Designing a minibinder against a Hydrogenothermaceae cupin protein

A phenylalanine sits among the strands at this site on a cupin domain-containing protein from Hydrogenothermaceae, with valines, isoleucines and a lysine nearby and loops alongside. The starting binder has 74 residues and meets the site with two helices and their connecting loop. Every structure and binding outcome here is computed, not measured.

Target sequence: MALKIYPVSEKFSSEKPISEKLIATDNMVVVHFYLKKGQKIPLHASKSDVFVTVLRGKGKFFYGSEEQYELLEIEDSLYYYPEEPHGFEAEEDMIVQAVIAPNPQKKIEL

Starting binder: NAELERLLEILLEILDELQDELFWVEVAGMGDASPEAYERMIDQVVALIRAVKRELRRRNRRRGGRSASRRRRR

Predicted starting complex, target first:
């Protein structure tokens, strides 16, 4: 059965970015990030494909290093290649949807 | 043994927590340790879980064998 997902504006925190896992299957994960102006998701890399879309606000979306970025605003999207360092910094209060495929979480057989 | 079963439950909870922390480090760069550090901790906890499970199986076999032996003598 289909699931409808809505961003919730009140998930922002003045102390740090808030992250929320909305959907997690073996094939994909959907997360939302809530950043107040000036907050940052630091550079990191994933073996998975990463696709980000700005749902609210705008920010700098880093690729490779913090010296290389695209400015994205509402409805803009960016694709990150596997293993590409990426992160982003909010230029105003910003909500980012990320789709990550496949799910990077490894299954452990016990 | 009730003590080993409690330990297993605790270890499984720790594993779940470490896997969640590793997920957010990998997905968001958000965590207190590197991905490699979390992976090492996960490996250690998995090894402990497997050892506890082996000991529980060993104790069940020993108890079952001892019970059968006592039944034969009576």
């Amino acid at each position: 059965m289909a699931l409808k997902i809505y961003p919730v504006s009140e998930k922002f925190s003045s102390e740090k970015p808030i992250s929320e896992k909305l959907i997690a299957t073996d094939n994909m994960v959907v997360v939302h990030f809530y950043l107040k102006k000036g907050q940052k998701i630091p550079l990191h890399a994933s073996k998975s494909d990463v696709f980000v879309t700005v749902l609210r606000g705008k920010g700098k979306f880093f690729y490779g290093s913090e010296e290389q970025y695209e400015l994205l605003e509402i409805e803009d999207s960016l694709y990150y290649y596997p293993e590409e360092p990426h992160g982003f910094e909010a230029e105003e209060d910003m909500i980012v949807q990320a789709v990550i495929a496949p799910n990077p979480q490894k299954k452990i057989e016990l | 043994n009730a003590e080993l079963e409690r330990l297993l439950e605790i270890l499984l909870e720790i594993l779940d927590e470490l896997q969640d922390e590793l997920f957010w480090v990998e997905v968001a760069g958000m965590g207190d340790a590197s991905p490699e550090a979390y992976e090492r901790m996960i490996d250690q906890v998995v090894a402990l879980i497997r050892a506890v499970k082996r000991e529980l199986r060993r104790r069940n076999r020993r108890r079952g064998g001892r019970s059968a032996s006592r039944r034969r003598r009576r």

Each round mutates the binder and compares the result with the running best, initially the starting design. Mutations carry forward only where stated.

Round 1. What happens with leucine in place of Val27 and tyrosine in place of Ile49? Val27, in the first helix, touches target Ile100 and makes a backbone hydrogen bond to target His44; Ile49, in the second, rests against target Leu110. Prediction: the pair is expected to hurt. Those contacts persist and Leu27 adds target Val31, so lost contacts do not explain it; either larger side chain may fit awkwardly.

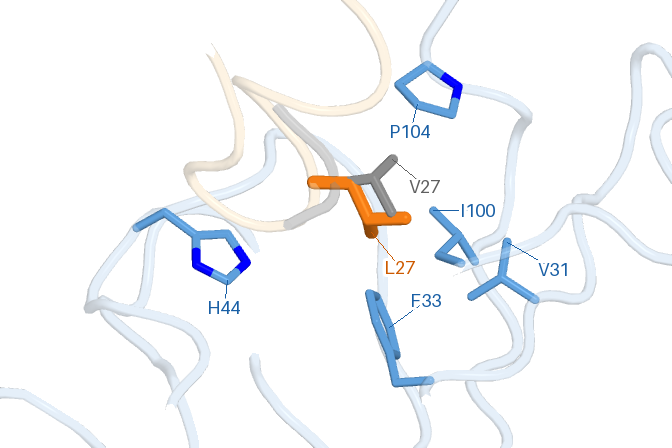
Leucine in place of Val27 near target Val31, His44 and Ile100, with the old side chain gray, the new one orange and target residues blue. These views use one predicted model apiece and draw its polar contacts as dashes; the description keeps to bonds found in a majority of the models.

Round 2. How does the binder fare with glutamate in place of Asp20 and tyrosine in place of Arg71? Asp20, in the first helix, grazes target Lys21, while Arg71, late in the second, has no lasting target contact. Prediction: computed affinity is about the same. Glu20 forms a salt bridge with the lysine and Tyr71 stays clear, so a new charge pair need not bring a gain.

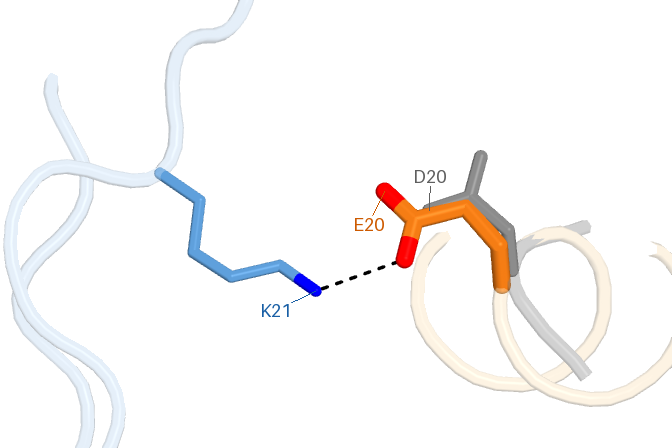
Glutamate in place of Asp20, with target Lys21.

Round 3. What about methionine in place of Gly29, a loop residue that just brushes target Pro42 and His44? Prediction: the calculation has no real preference. Methionine lies against both, perhaps too exposed for that contact to matter.

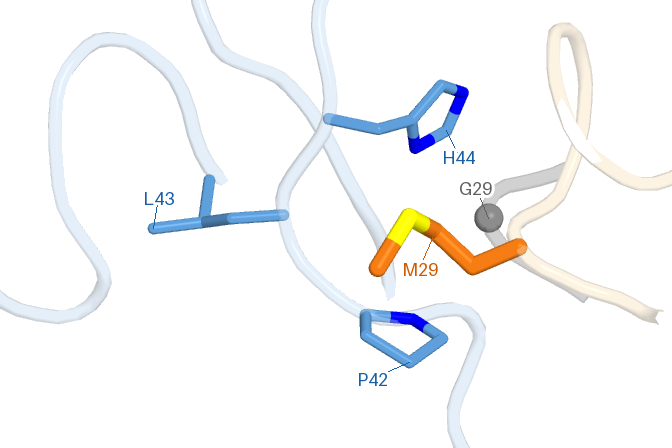
Methionine in place of Gly29, with target Pro42, Leu43 and His44.

Round 4. What follows from glutamine in place of Phe23 and aspartate in place of Val46? Phe23, in the first helix, contacts target Lys21, Val29 and Pro104; Val46, in the second, meets target Ile108 and Leu110. Prediction: this is expected to be a weaker binder. Gln23 hydrogen-bonds to target Lys21 and Asn103 but leaves Pro104, and Asp46 loses target Leu110. Polar groups probably suit these greasy surfaces poorly, though neither mutation is isolated.

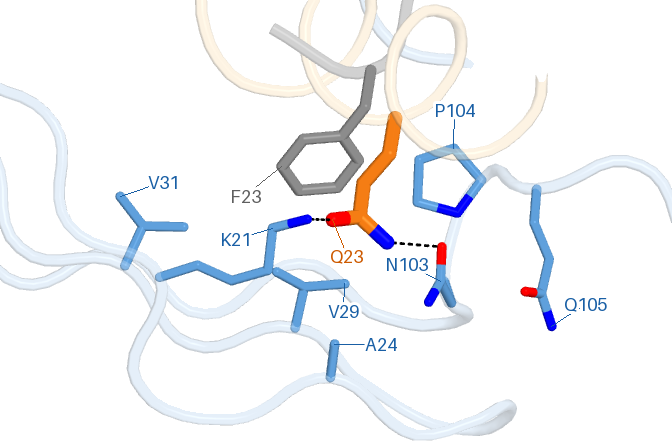
Glutamine in place of Phe23, with target Lys21, Val29, Asn103 and Pro104.

Round 5. What does aspartate in place of Gln19 do? This first-helix glutamine hydrogen-bonds to the backbone of target Lys106 and touches target Ile108. Prediction: modelled affinity falls. Asp19 bonds to target Gln105 instead, and binder Val46 loses target Ile108. A short, negative side chain may be a poor match for this loop's backbone oxygens and nonpolar surface.

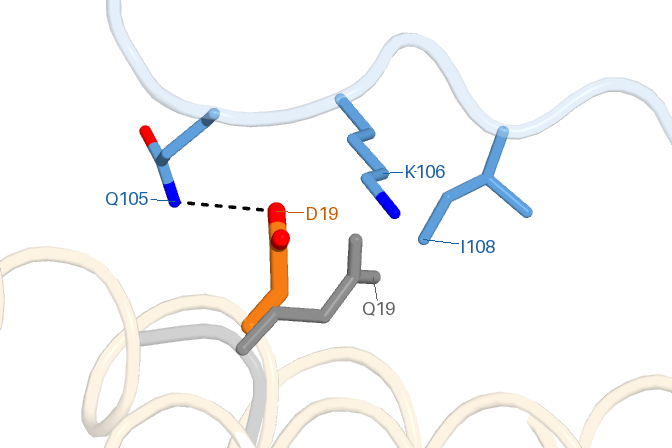
Aspartate in place of Gln19, with target Gln105, Lys106 and Ile108.

Round 6. How about histidine in place of Val25, a first-helix residue only skimming target His44? Prediction: expected binding is essentially unchanged. His25 finds no stable partner and probably faces solvent, while binder Glu26 gains hydrogen bonds to target Ser46 and the Lys47 backbone without evident benefit.

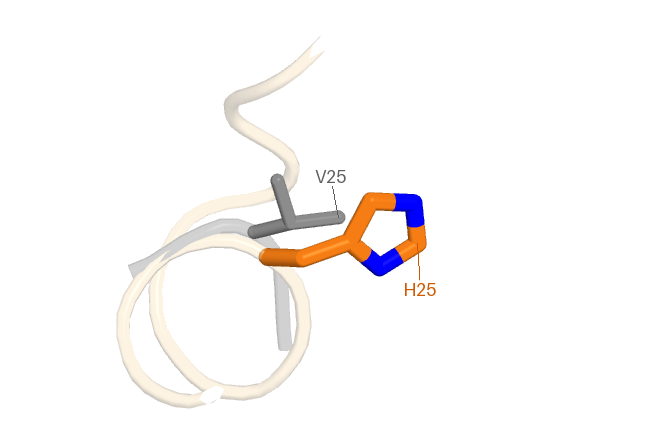
Histidine in place of Val25, with no target residue close enough to draw.

Round 7. What comes of arginine in place of Ala28, which ends the first helix against target Phe33? Prediction: computed affinity holds level. Arg28 keeps that contact, reaches target Ile41 and hydrogen-bonds to target Ser19. Those gains may merely offset the cost of confining a flexible, charged side chain.

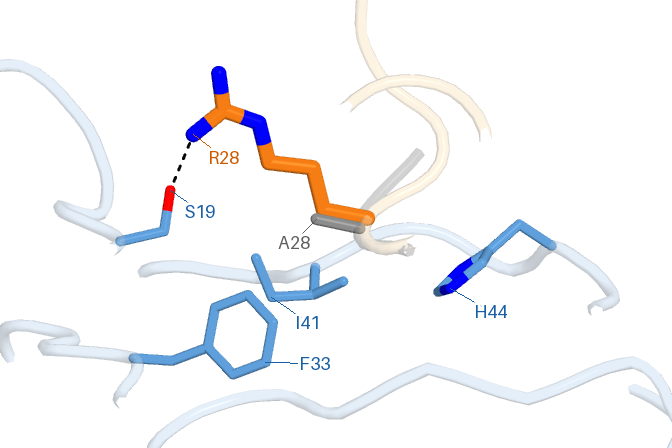
Arginine in place of Ala28, with target Ser19, Phe33 and Ile41.

Round 8. What if leucine in place of Val27 comes with histidine in place of Gly29? The valine meets target Ile100 and His44, and the glycine lies lightly by target Pro42 and His44. Prediction: the combination is disfavored by the calculation. Leu27 adds target Phe33, while His29 touches target Pro42 and bonds to the Leu43 backbone. Leucine has now appeared in two setbacks, hinting at crowding, but is never tested alone.

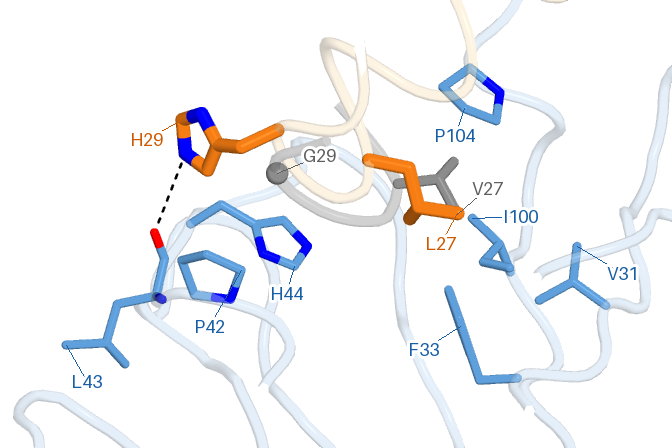
Leucine in place of Val27 and histidine in place of Gly29, with target Phe33, Pro42, Leu43 and Ile100.

Round 9. What is the effect of isoleucine in place of Glu26, a first-helix residue in glancing contact with target His44, Ala45, Ser46 and Pro104? Prediction: this is expected to be a stronger binder, and it becomes the running best. Ile26 settles against target Pro104 and Gln105, probably covering the proline ring better than a carboxylate can. Nearby, binder Phe23 trades target Pro104 for Val31, and binder Gln19 leaves target Lys106 and Ile108 for a backbone hydrogen bond with Gln105.

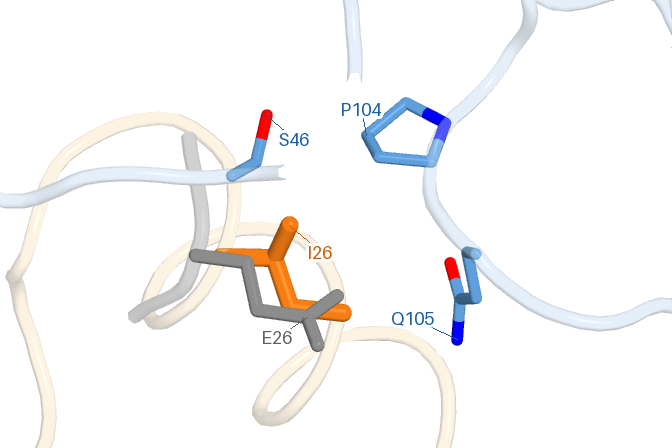
Isoleucine in place of Glu26, with target Ser46, Pro104 and Gln105.

Round 10. What happens with methionine in place of Leu15 and glycine in place of Leu22? These first-helix leucines only graze target Leu110 and Gln105, respectively. Prediction: modelled affinity falls sharply. Both replacements remain marginal, but binder Trp24 loses target Glu20, Lys21 and Val31. Glycine may loosen the helix that positions the tryptophan, although the methionine could contribute.

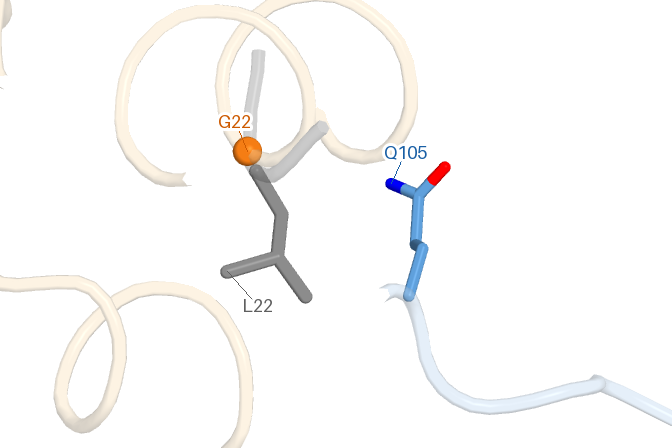
Glycine in place of Leu22, with target Gln105.

Round 11. How does the design respond to arginine in place of both Phe23 and Ala28? Phe23 now lies against target Lys21, Val29 and Val31, and Ala28 against target Phe33. Prediction: the pair is strongly disfavored by the calculation. No reliable binding arrangement emerges, so new contacts are unknown. Arg28 was tolerated earlier, which casts suspicion on Arg23, a positive charge among valines and beside a lysine.

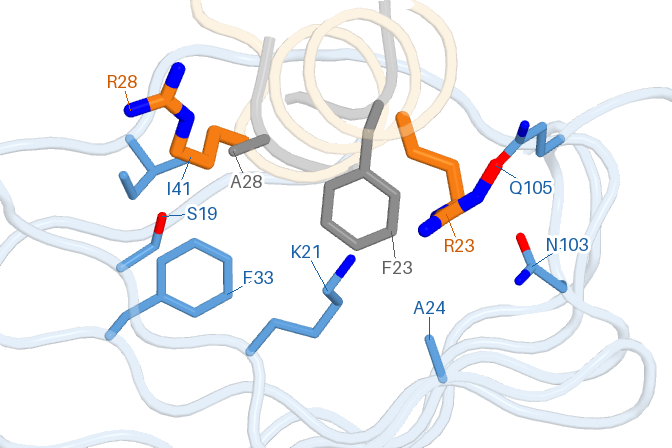
Arginine in place of Phe23 and Ala28, with target Ser19, Lys21, Phe33 and Ile41.

Round 12. What about phenylalanine in place of both Leu22 and Ile26? Leu22 brushes target Gln105, while Ile26 rests on target Pro104 and Gln105. Prediction: computed affinity is much lower. Phe22 stays peripheral, Phe26 keeps only the proline, and binder Trp24 loses target Glu20 and Phe33. One or both rings may be too bulky to let the helix seat properly.

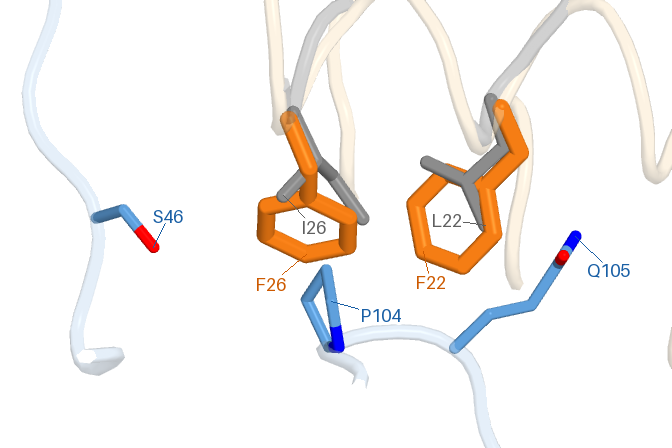
Phenylalanine in place of Leu22 and Ile26, with target Ser46, Pro104 and Gln105.

Round 13. What follows from glutamate in place of Asp20 and glutamine in place of Leu22? In the running best, Asp20 already forms a salt bridge with target Lys21, and Leu22 hardly reaches target Gln105. Prediction: modelled affinity rises, and both mutations join the running best. Glu20 keeps the bridge, Gln22 hydrogen-bonds to target Gln105, and binder Phe23 also meets that residue. The amide pairing is a plausible cause, given the earlier neutral round with Glu20, but is not isolated.

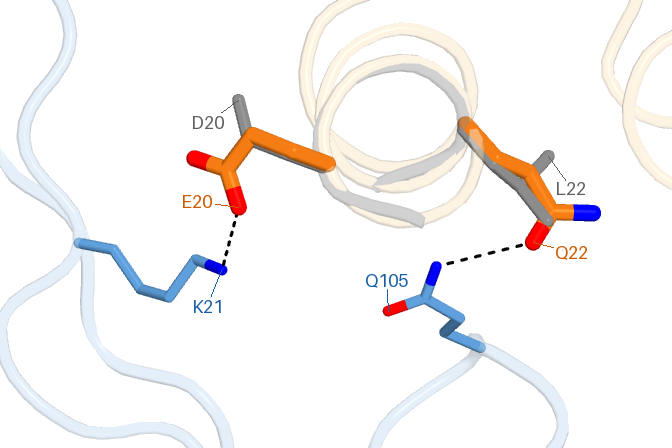
Glutamate in place of Asp20 and glutamine in place of Leu22, with target Lys21 and Gln105.

Round 14. What comes of aspartate in place of Gln22 and isoleucine in place of Gly29? Gln22 bonds to target Gln105, and Gly29 skims target Pro42 and His44. Prediction: the pair is expected to hurt badly. The complex cannot be modelled with confidence, leaving the cause uncertain. Aspartate may weaken the helix or miss its partner, or branched isoleucine may strain a loop that accepted methionine.

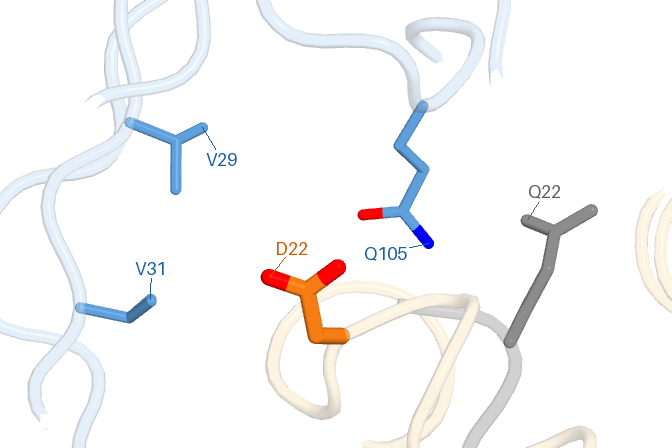
Aspartate in place of Gln22, laid onto the earlier design's pose, with target Val29, Val31 and Gln105.

Round 15. How about arginine in place of Gln19, which now has a backbone hydrogen bond with target Gln105? Prediction: expected affinity stays about the same. Arg19 keeps that bond, touches target Ile108 and bonds to the Lys106 backbone. Binder Ile26 and Ile42 lose target Gln105 and Ile108, respectively, so gains and losses may cancel.

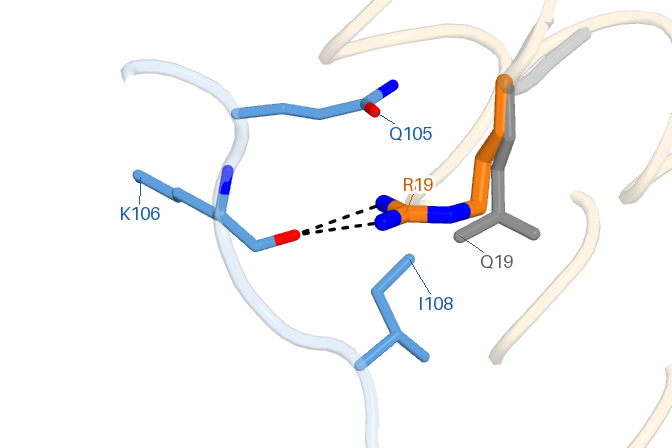
Arginine in place of Gln19, with target Gln105, Lys106 and Ile108.

Round 16. What does arginine in place of Lys53 do, at a second-helix position on the fringe of target Leu110? Prediction: the calculation rates the two about equally. Arginine is just as peripheral and carries the same charge, which probably explains the tie.

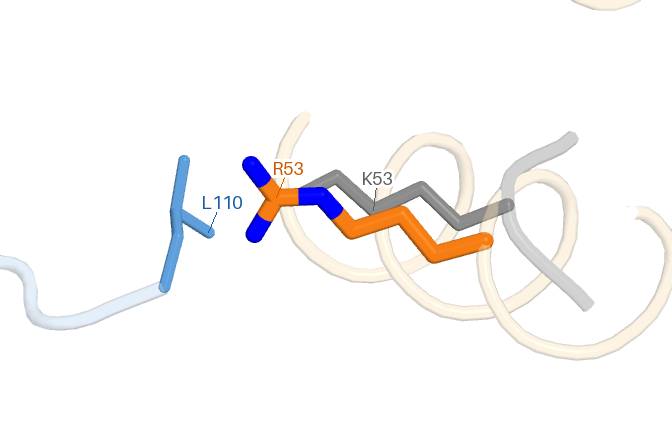
Arginine in place of Lys53, with target Leu110.

Round 17. What is the effect of histidine in place of Trp24, whose first-helix side chain spans target Ser19, Glu20, Lys21, Val31 and Phe33? Prediction: computed affinity is lower. His24 retains only target Ser19, with a hydrogen bond. The smaller, more polar ring probably leaves too much of the strand surface uncovered.

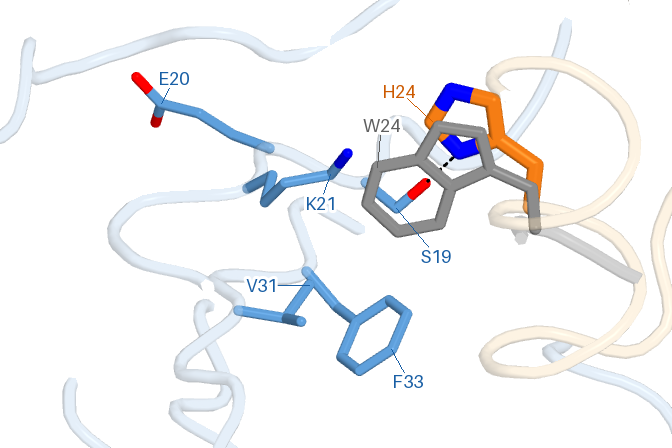
Histidine in place of Trp24, with target Ser19, Glu20, Lys21, Val31 and Phe33.

Round 18. What happens with threonine in place of Ile26 and glutamate in place of Leu48? Ile26 contacts target Pro104 and Gln105; Leu48, in the second helix, has no persistent target contact. Prediction: this is expected to be a weaker binder. Thr26 keeps only the proline, binder Gln22 loses its bond to target Gln105, and Glu48 stays off the target. Threonine may cover too little, or glutamate may disturb the binder's own fold.

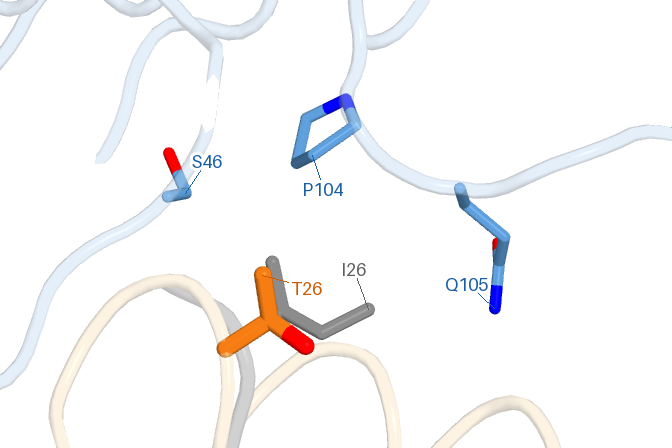
Threonine in place of Ile26, with target Ser46, Pro104 and Gln105.

The overall best is the round 13 design, with glutamate in place of Asp20, glutamine in place of Leu22 and isoleucine in place of Glu26. Its interface is confidently modelled, and its predicted affinity is far higher than the starting design's.

Final binder: NAELERLLEILLEILDELQEEQFWVIVAGMGDASPEAYERMIDQVVALIRAVKRELRRRNRRRGGRSASRRRRR

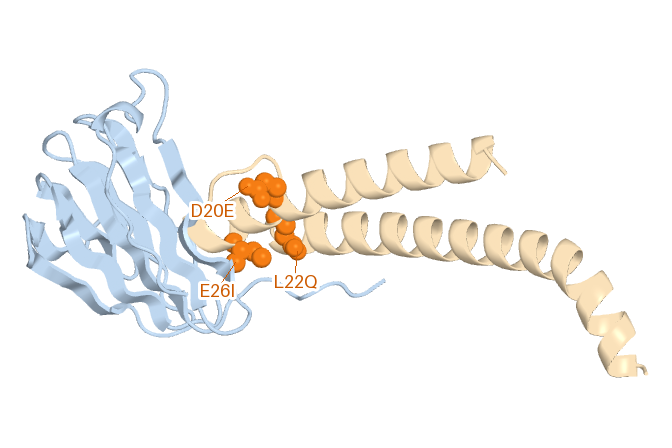
The whole final complex, with the target pale blue, the binder pale orange and side chains that differ from the start as orange spheres.

The predictions favor a nonpolar face on the binder's first helix. Phe23 and Trp24 spread aromatic rings over the target strands around Lys21, Val29, Val31 and Phe33, with compact Val27 and Ala28 beside them and medium-sized Ile26 against target Pro104. Polar partners line the edge: binder Glu20 pairs with target Lys21, and binder Gln19 and Gln22 bond to target Gln105. From the second helix, Ile42, Val46 and Ile49 supply aliphatic contacts to target Ile108 and Leu110, while Arg50 bonds to the target's Glu109 backbone.

The calculations argue against aspartate at binder position 19 and histidine at 24. Evidence from paired mutations also advises caution with polar residues at 23 or 46, glycine, aspartate or phenylalanine at 22, phenylalanine or threonine at 26, and leucine at 27. Extra contacts alone often leave predicted affinity unchanged; the modelled target favors well-fitted nonpolar side chains bordered by hydrogen bonds.